The target is YtxJ, a bacillithiol system redox-active protein from a Planctomycetota bacterium: MPRSRAAAKLRGMTTRRITTKHEYEASFQAPLFLLFKHSPTCPISARAFREYEIFAAAHADVPTAWVHVIDERPLARDASARTGVEHQSPQALLLAHGKAVWNASHDAISRTSLAAACGAQRS

The starting binder is a nanobody, numbered sequentially along its chain: QVQLVESGGGLVQAGGSLRLSCAASGSIDNFFMVGWYRQAPGKQRELVAAIYIFGQIAYADSVKGRFTLSRDNAKNTVYLQMNSLKPEDTAVYYCNVVLSGSYWGQGTQVTVSS

In silico complex, binder last:
């Protein structure tokens, strides 16, 4: 039951790590979903992830989760294969009915750019 | 292992309402996603409404404003309130819970007559 313990430790958090194919597939079935690719030990990824966390805390109406690009490499790479968006790390993919309608990588990831992308899809 | 039992389906006239229930056999508090899919004859199964772990709710465009998804944690039950029903809402509705695995109910028929 590793996920039940991880979920208990995530209380008070606004983001969820995807670790299974079932969670991953569920994210692609949503009308709108923000998928973030993250490498926690990389400083560039860590900076982008902090921006992503600030965005997620302010936008509770946008489903979102992240994949560890090393530990869940098959899922991170499958996201590129499915969407046709070249793999980058860090990378944010905005999925509308499973299709990438917007993406950003590295320094282009910010609370402002994420909010703008999500707002454009909702209007 | 989680068992899901749907109820509340049936025959209703256009413009009417139904409330679907999905009772889980145990706690689903650690869910990634819980919600409903539907499948009409000859069509692919589609997501209708889902709640994600931090309370985000997604609706299919075709049901937004008419359907409301809610959850009763004490009863391990998920509800789909379906208002202003249309004939095109006719389908088998399936409850789905994603934890580490994916669990499905057996489905409940909703038929909306004109």
């Amino acid at each position: 039951m590793p996920r039940s313990r991880a979920a208990a430790k995530l209380r008070g958090m606004t983001t969820r790590r995807i670790t299974t194919k079932h969670e991953y597939e569920a994210s692609f079935q949503a009308p709108l979903f923000l998928l973030f690719k993250h490498s926690p030990t990389c400083p560039i990824s860590a900076r982008a992830f902090r921006e992503y966390e600030i965005f997620a805390a302010a936008h509770a109406d946008v489903p979102t989760a992240w994949v560890h690009v090393i530990d869940e490499r098959p899922l991170a790479r499958d996201a590129s294969a499915r969407t046709g968006v070249e793999h980058q790390s860090p990378q944010a993919l905005l999925l509308a009915h499973g299709k990438a309608v917007w993406n950003a990588s590295h320094d282009a990831i910010s609370r402002t750019s994420l909010a703008a992308a999500c707002g454009a899809q909702r209007s | 292992q989680v068992q899901l039992v749907e109820s509340g389906g049936g025959l209703v006239q256009a413009g009417g309402s139904l409330r679907l229930s999905c009772a889980a056999s145990g706690s689903i508090d650690n869910f990634f996603m819980v919600g409903w899919y539907r499948q009409a004859p000859g069509k692919q199964r589609e997501l209708v409404a889902a709640i994600y772990i931090f309370g985000q709710i997604a609706y299919a465009d075709s049901v937004k404003g008419r359907f409301t998804l809610s959850r009763d944690n004490a009863k391990n039950t998920v509800y789909l309130q379906m208002n202003s029903l249309k004939p095109e809402d006719t389908a088998v509705y399936y409850c789905n819970v994603v934890l580490s695995g994916s669990y499905w109910g057996q489905g409940t028929q909703v038929t909306v007559s004109s």

The site spans a target loop from Met13 to Thr20, a helix bearing His22, Glu23, Ala26 and Gln29, and the nearby Pro31, Phe33 and Ala60 to Ala65. The binder's CDR1 sets Phe32 among the target's Arg16, Ile18, Glu23, Ala26, Phe33 and Ala65. CDR2 reaches from Met13 across to Pro63, and CDR3 meets the helix.

Nothing here has been made or tested; all structures and binding effects are predictions. Each step modifies the reference, the best design so far, initially the starting binder. Replacements are always in the binder.

## Step 1

With tryptophan in place of Phe32 and phenylalanine in place of Leu99, predicted binding shows a large loss. The variant cannot be placed reliably on the target. Phe32 is closely surrounded in the reference, while Leu99 only grazes the target's Glu23. Crowding at position 32 is plausible, but the effects are not separated.

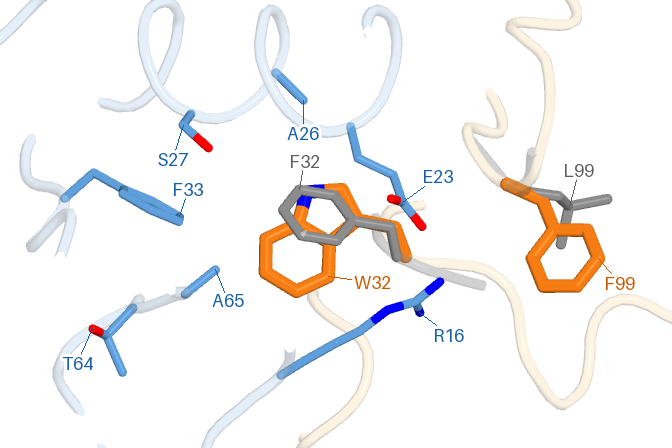
Trp32 and Phe99 near the target's Arg16, Glu23 and Phe33, with old side chains gray, new ones orange and target residues blue. Each close-up shows one of several predicted models, with close polar atoms joined by dashes; the description keeps to bonds found in a majority of the models.

## Step 2

After glutamine in place of Met33, modelled binding moves sharply downward. Met33 rests against the target's Ala26, and the variant has no dependable pose. A polar amide may be a poor substitute for that greasy contact in this setting.

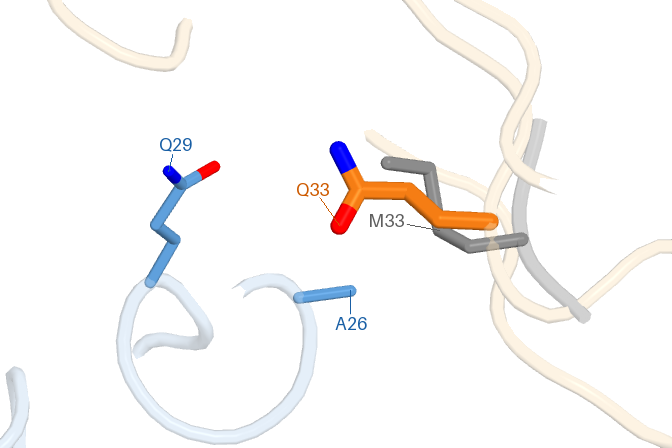
Glutamine in place of Met33, with the target's Ala26 and Gln29.

## Step 3

Per the model, aspartate in place of Phe31 with arginine in place of Tyr52 probably lowers affinity greatly. No trustworthy pose emerges. Phe31 hydrogen-bonds to the target's Arg16 through its backbone, whereas Tyr52 lies against the target's Phe33 and Pro63. A charge could be costly on that nonpolar patch, though either replacement may contribute.

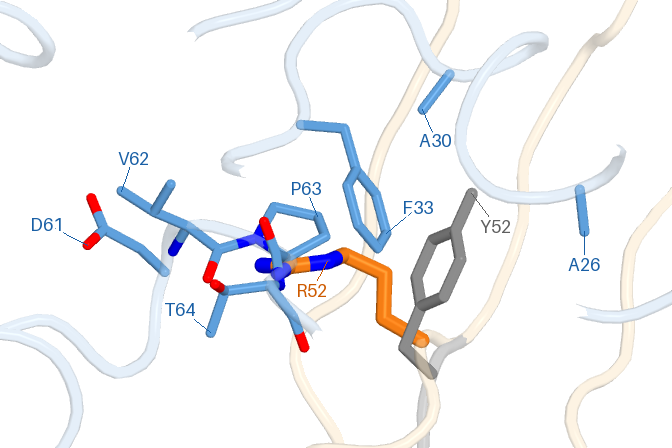
Arginine in place of Tyr52, laid onto the earlier pose, near the target's Phe33 and Pro63.

## Step 4

For glycine in place of Ile53, the computed result is a gain in binding. Ile53 presses against the target's Arg16, while Gly53 only brushes Arg5. Shedding the branched side chain may give Arg16 room or let CDR2 bend more easily. This variant becomes the reference.

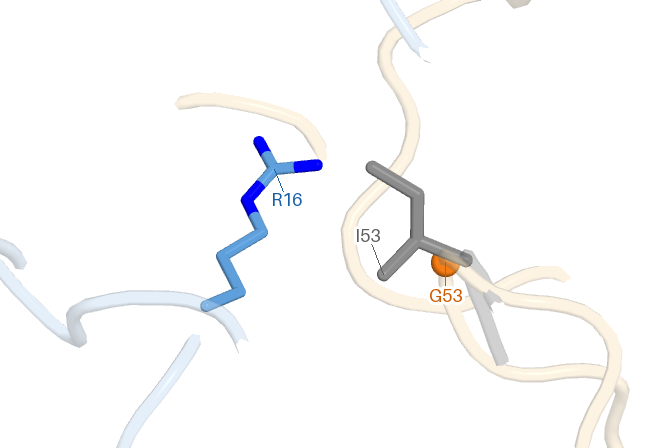
Glycine in place of Ile53, with the target's Arg16.

## Step 5

With glutamine in place of Asn30 and tryptophan in place of Phe32, predicted binding falls steeply. The backbone hydrogen bond from position 30 to the target's Arg16 disappears. Trp32 keeps Arg16, Ile18, Glu23 and Ala65 and adds Arg17, but leaves Ala26 and Phe33. The binder's Gln56 also loses the target's Val62. The larger ring may sit differently, although it is not tested alone.

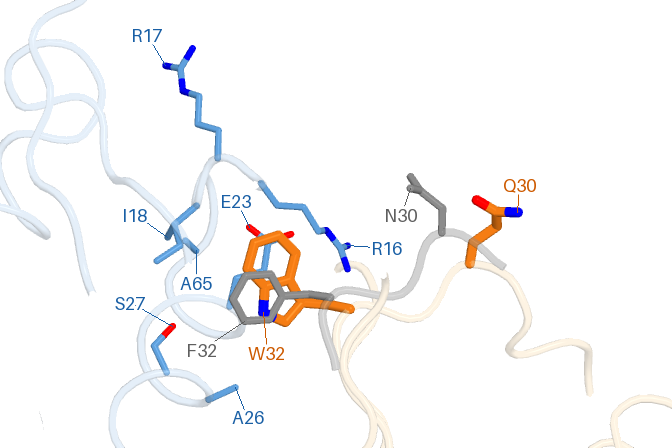
Gln30 and Trp32, with the target's Arg16, Ile18, Glu23 and Ala26.

## Step 6

Valine in place of Leu99 with alanine in place of Ser100 probably leaves modelled affinity unchanged. Val99 gives up faint contacts with the target's Arg16 and Glu23. Ala100 retains the hydrogen bond to the target's Thr20, which uses the binder's backbone and needs no serine hydroxyl. The reference stays.

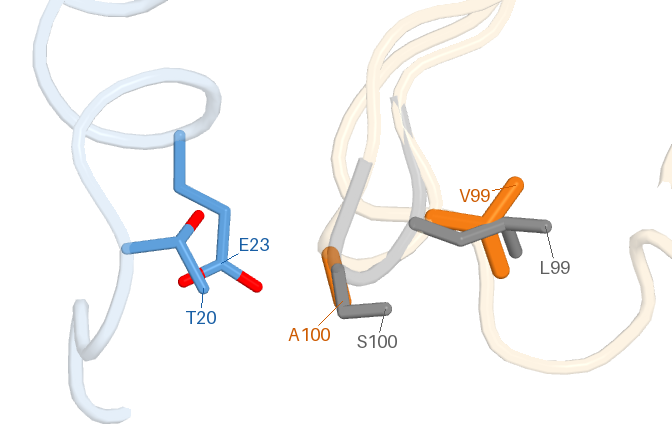
Val99 and Ala100, with the target's Thr20 and Glu23.

## Step 7

For phenylalanine in place of Ile57, predicted binding is on a par with the reference. Neither side chain engages the target consistently. Elsewhere, the binder's Leu47 meets the target's Gln29 and Tyr52 hydrogen-bonds to the backbone of Ala26, without net benefit. The replacement is not kept.

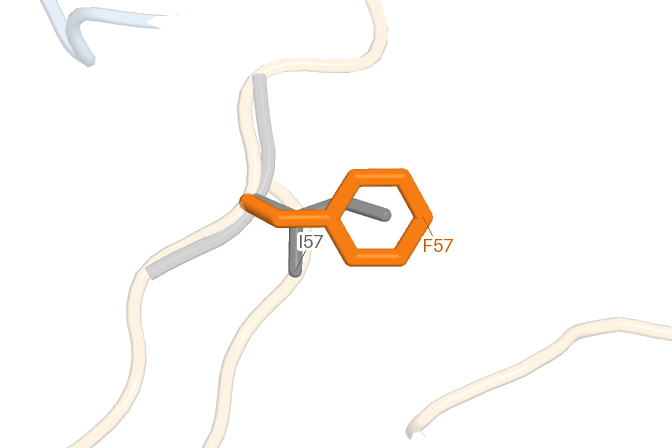
Phenylalanine in place of Ile57, with no target residue close enough to draw.

## Step 8

After glycine in place of Phe54 and histidine in place of Gly101, modelled binding moves upward. Phe54 covers the target's Ala8 and Met13 through Arg16, whereas Gly54 only skims that loop. His101 turns a marginal contact with the target's His22 into close packing. Relief of crowding or the added ring could explain the gain, and both replacements enter the reference.

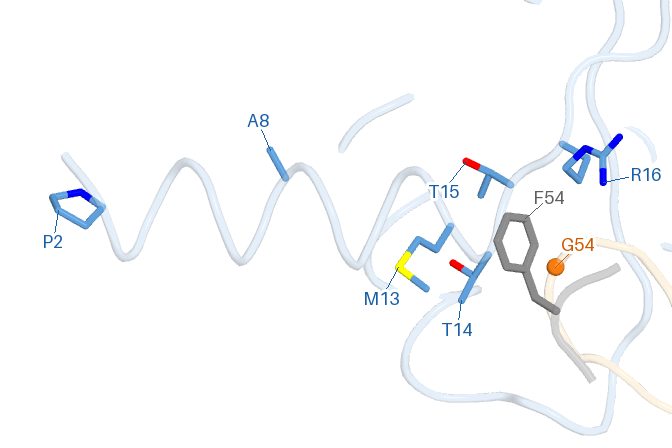
Glycine in place of Phe54, with the target's Ala8 and Met13 through Arg16.

## Step 9

Valine in place of Phe31 is predicted not to alter affinity. The backbone hydrogen bond to the target's Arg16 survives, suggesting that the ring is dispensable. The binder's Leu99 gains a backbone hydrogen bond to the target's Thr20, while His101 loses its hold on His22. Phe31 stays.

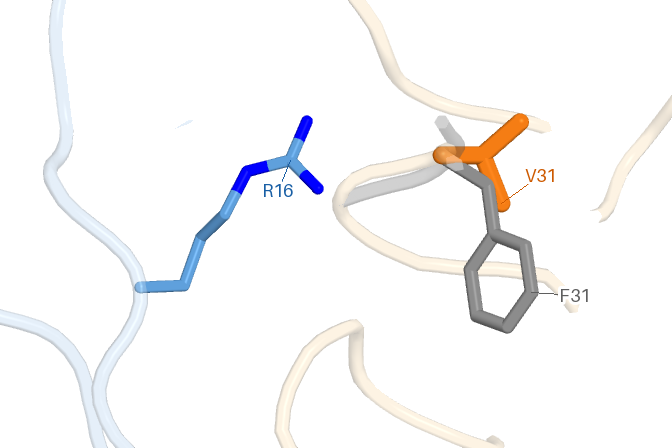
Valine in place of Phe31, with the target's Arg16.

## Step 10

With leucine in place of Phe32 and tryptophan in place of Tyr52, the computed result is a large loss in binding. Leu32 retains only the target's Arg16, while Trp52 spreads beyond Phe33 and Pro63 onto Gln29, Ala30 and Pro31. The binder shifts, losing the Phe31 hydrogen bond to Arg16, the Tyr37 contact with Gln29 and the Gln56 hydrogen bond to Thr14. An underfilled site at 32, excess bulk at 52, or both may be responsible.

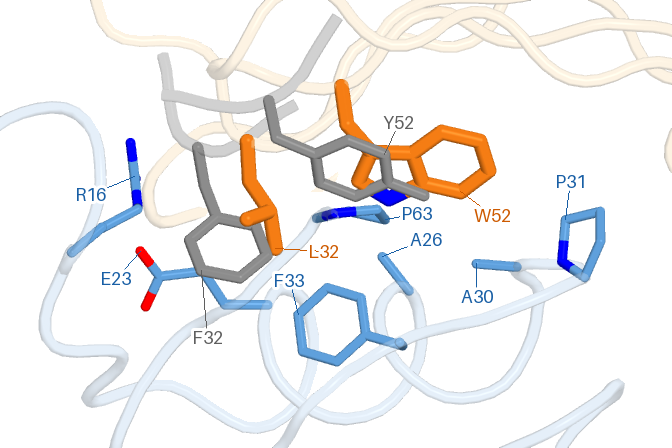
Leu32 and Trp52, with the target's Arg16, Pro31, Phe33 and Pro63.

## Step 11

After leucine in place of Ile57, modelled binding moves neither up nor down. Ile57 grazes the target's Ala60 and Asp61, while Leu57 forms a main-chain hydrogen bond with Ala60. The binder's Tyr52 also bonds to the target's Ala26 backbone. These additions bring no evident advantage, and the reference stays.

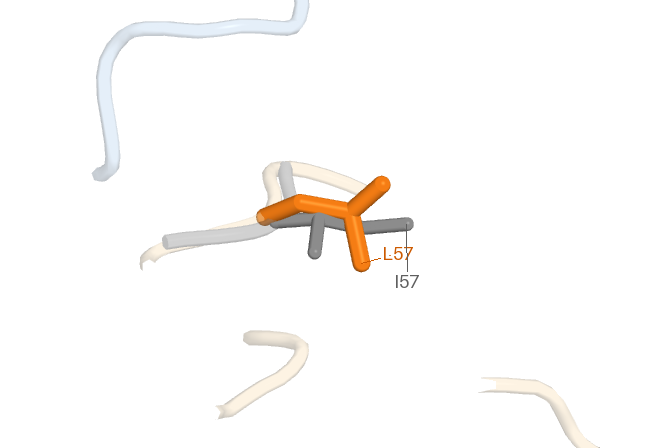
Leucine in place of Ile57, with no target residue close enough to draw.

## Step 12

Per the model, glutamine in place of Met33 with phenylalanine in place of Ile57 probably boosts affinity. Met33 has by now no regular target contact, and Gln33 just reaches the target's Ala26. Phe57 lies against the target's Ala60 and Asp61, pairing backbones with Ala60. The binder also gains hydrogen bonds from Tyr37 to Gln29 and from Gly54 to Thr14, and Gln56 meets Met13, although Phe32 leaves Ala26.

Both replacements are carried forward. Neither helps alone on the earlier references, so the benefit seems to depend on their pairing or on the intervening changes.

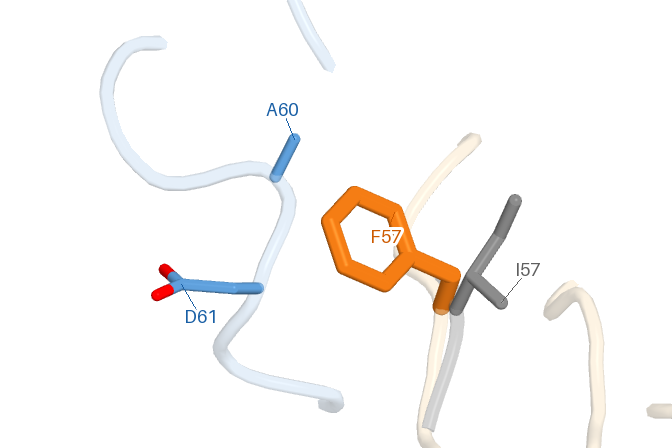
Phenylalanine in place of Ile57, with the target's Ala60 and Asp61.

## Step 13

For isoleucine in place of both Gly53 and Phe57, predicted binding shows a large loss, and the pose becomes uncertain. In the reference, Gly53 leaves space beside the target's Arg16 and Phe57 covers Ala60 and Asp61. As in step 2, Gln33 fares badly alongside these isoleucines, which suggests that it needs the remodelled CDR2.

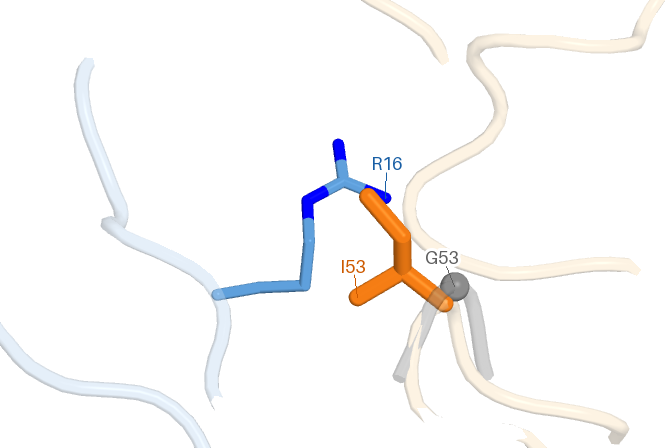
Isoleucine in place of Gly53, laid onto the earlier pose, with the target's Arg16.

## Step 14

With threonine in place of Tyr59 and isoleucine in place of Leu99, modelled binding holds level. Position 59 skims the target's Pro31 either way, and Ile99 drops weak contacts with Thr20 and Glu23. Both positions appear peripheral, and neither replacement is kept.

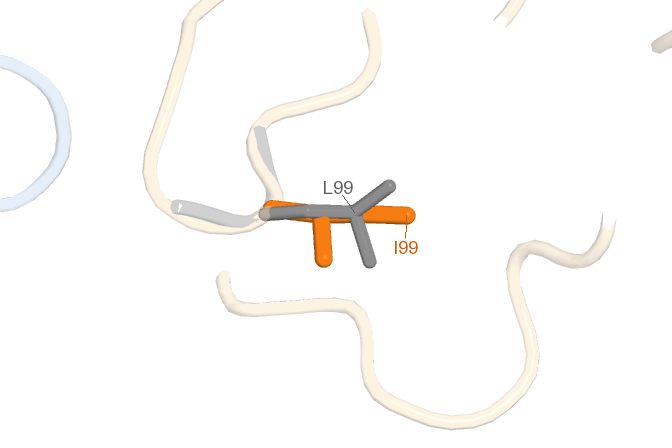
Isoleucine in place of Leu99, with no target residue close enough to draw.

## Step 15

Threonine in place of Ser102 is predicted to lower affinity greatly. Ser102 sits against the target's His22, while Thr102 only brushes Ala26 and Gln29, farther along the helix. The extra methyl group may be incompatible with the close approach to His22.

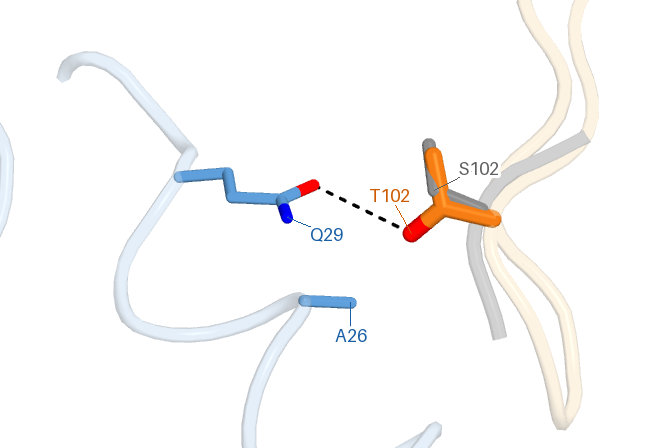
Threonine in place of Ser102, with the old binder laid onto the new pose, near the target's Ala26 and Gln29.

## Step 16

For tyrosine in place of Gln56 and isoleucine in place of Leu99, the computed result is a large loss in binding. Gln56 bridges the target's Met13 and its Ala60 to Pro63 loop, and hydrogen-bonds to the Thr14 backbone. Tyr56 contacts only Asp61 through Pro63. The binder's Gly54 and Tyr37 lose their hydrogen bonds, and Leu47 leaves the target's Ala30.

A new Ile99 backbone bond to the target's Arg16 and extra contacts from Phe32 and Tyr52 do not compensate. Since Ile99 is tolerated in step 14, Tyr56 is the likelier cause.

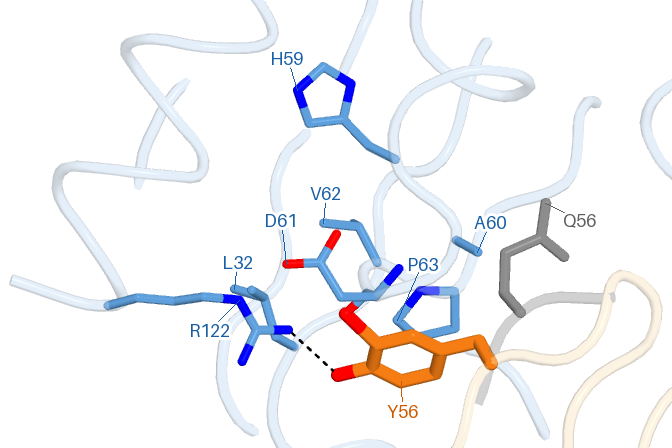
Tyrosine in place of Gln56, with the target's Ala60 through Pro63.

## Step 17

After alanine in place of Gly54 and tyrosine in place of Phe57, modelled binding moves downward. Ala54 touches the target's Thr14 and Thr15 but forfeits the main-chain hydrogen bond with Thr14, and the binder's Gln56 loses Met13. Tyr57 preserves the interactions with Ala60 and Asp61, so suspicion falls on the methyl group at 54.

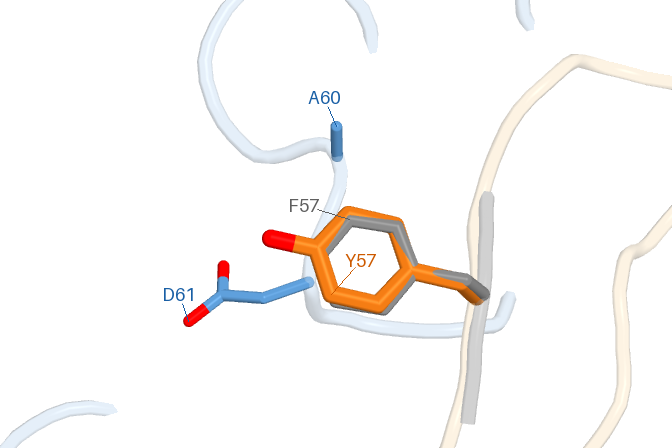
Tyrosine in place of Phe57, with the target's Ala60 and Asp61.

## Step 18

Per the model, glutamate in place of Gln33 with phenylalanine in place of Leu99 probably lowers affinity greatly. No reliable pose is found. The original residues only graze the target, Gln33 at Ala26 and Leu99 at Thr20 and Glu23, so lost contacts explain little. A negative charge near the target's helix or excess bulk at 99 could be responsible.

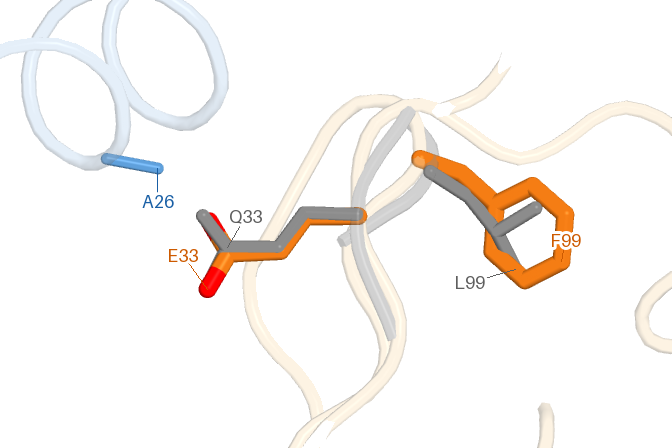
Glu33 and Phe99, laid onto the earlier pose, with the target's Ala26.

## Step 19

For tyrosine in place of Phe57 alone, predicted binding matches the reference. The contacts with the target's Ala60 and Asp61 persist, including the backbone hydrogen bond, so the hydroxyl appears neutral. This points to Ala54 as the cause of the loss in step 17. Phe57 stays.

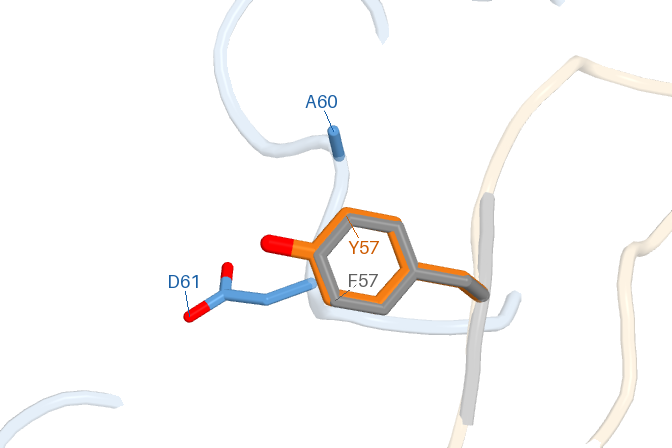
Tyrosine in place of Phe57, beside the target's Ala60 and Asp61.

## The best design and what the target favors

The best design comes from step 12 and carries Gln33, Gly53, Gly54, Phe57 and His101. It is predicted to bind far better than the start, with a confidently modelled interface.

Its sequence is: QVQLVESGGGLVQAGGSLRLSCAASGSIDNFFQVGWYRQAPGKQRELVAAIYGGGQFAYADSVKGRFTLSRDNAKNTVYLQMNSLKPEDTAVYYCNVVLSHSYWGQGTQVTVSS

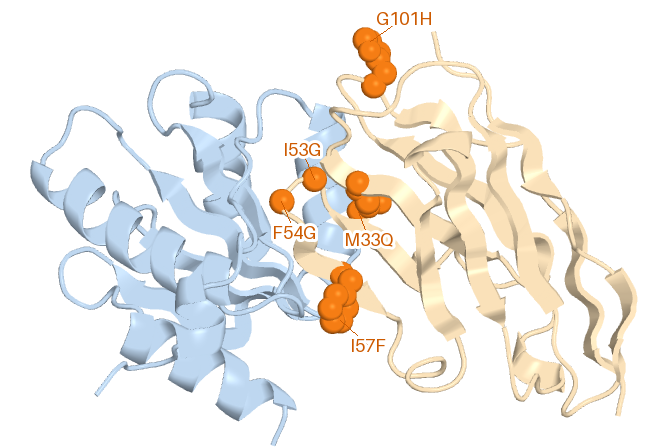
The final complex, with the target pale blue, the binder pale orange and side chains that differ from the start as orange spheres.

The predictions favor retaining the binder's Phe32 among the target's Arg16, Ile18, Glu23 and Ala65, and Tyr52 against Phe33 and Pro63. In CDR2 they favor glycines at 53 and 54 beside the target's Thr14 to Arg16, a hydrogen-bonding glutamine at 56 bridging two target loops, and phenylalanine or tyrosine at 57 against Ala60 and Asp61. Gln33 is favored only alongside this remodelled CDR2.

Along the target's helix, the favored arrangement has Val98, His101 and a small Ser102 around His22, with framework Tyr37 and Leu47 meeting Gln29 and Ala30. The backbones of binder residues 30 and 31 hold the target's Arg16.

The predictions argue against threonine at 102, alanine at 54 and probably tyrosine at 56. Resizing the rings at 32 or 52, adding charge at 31, 33 or 52, and placing phenylalanine at 99 also look risky, though these appear only in combinations. Overall, the modelled target favors close backbone approach over added bulk.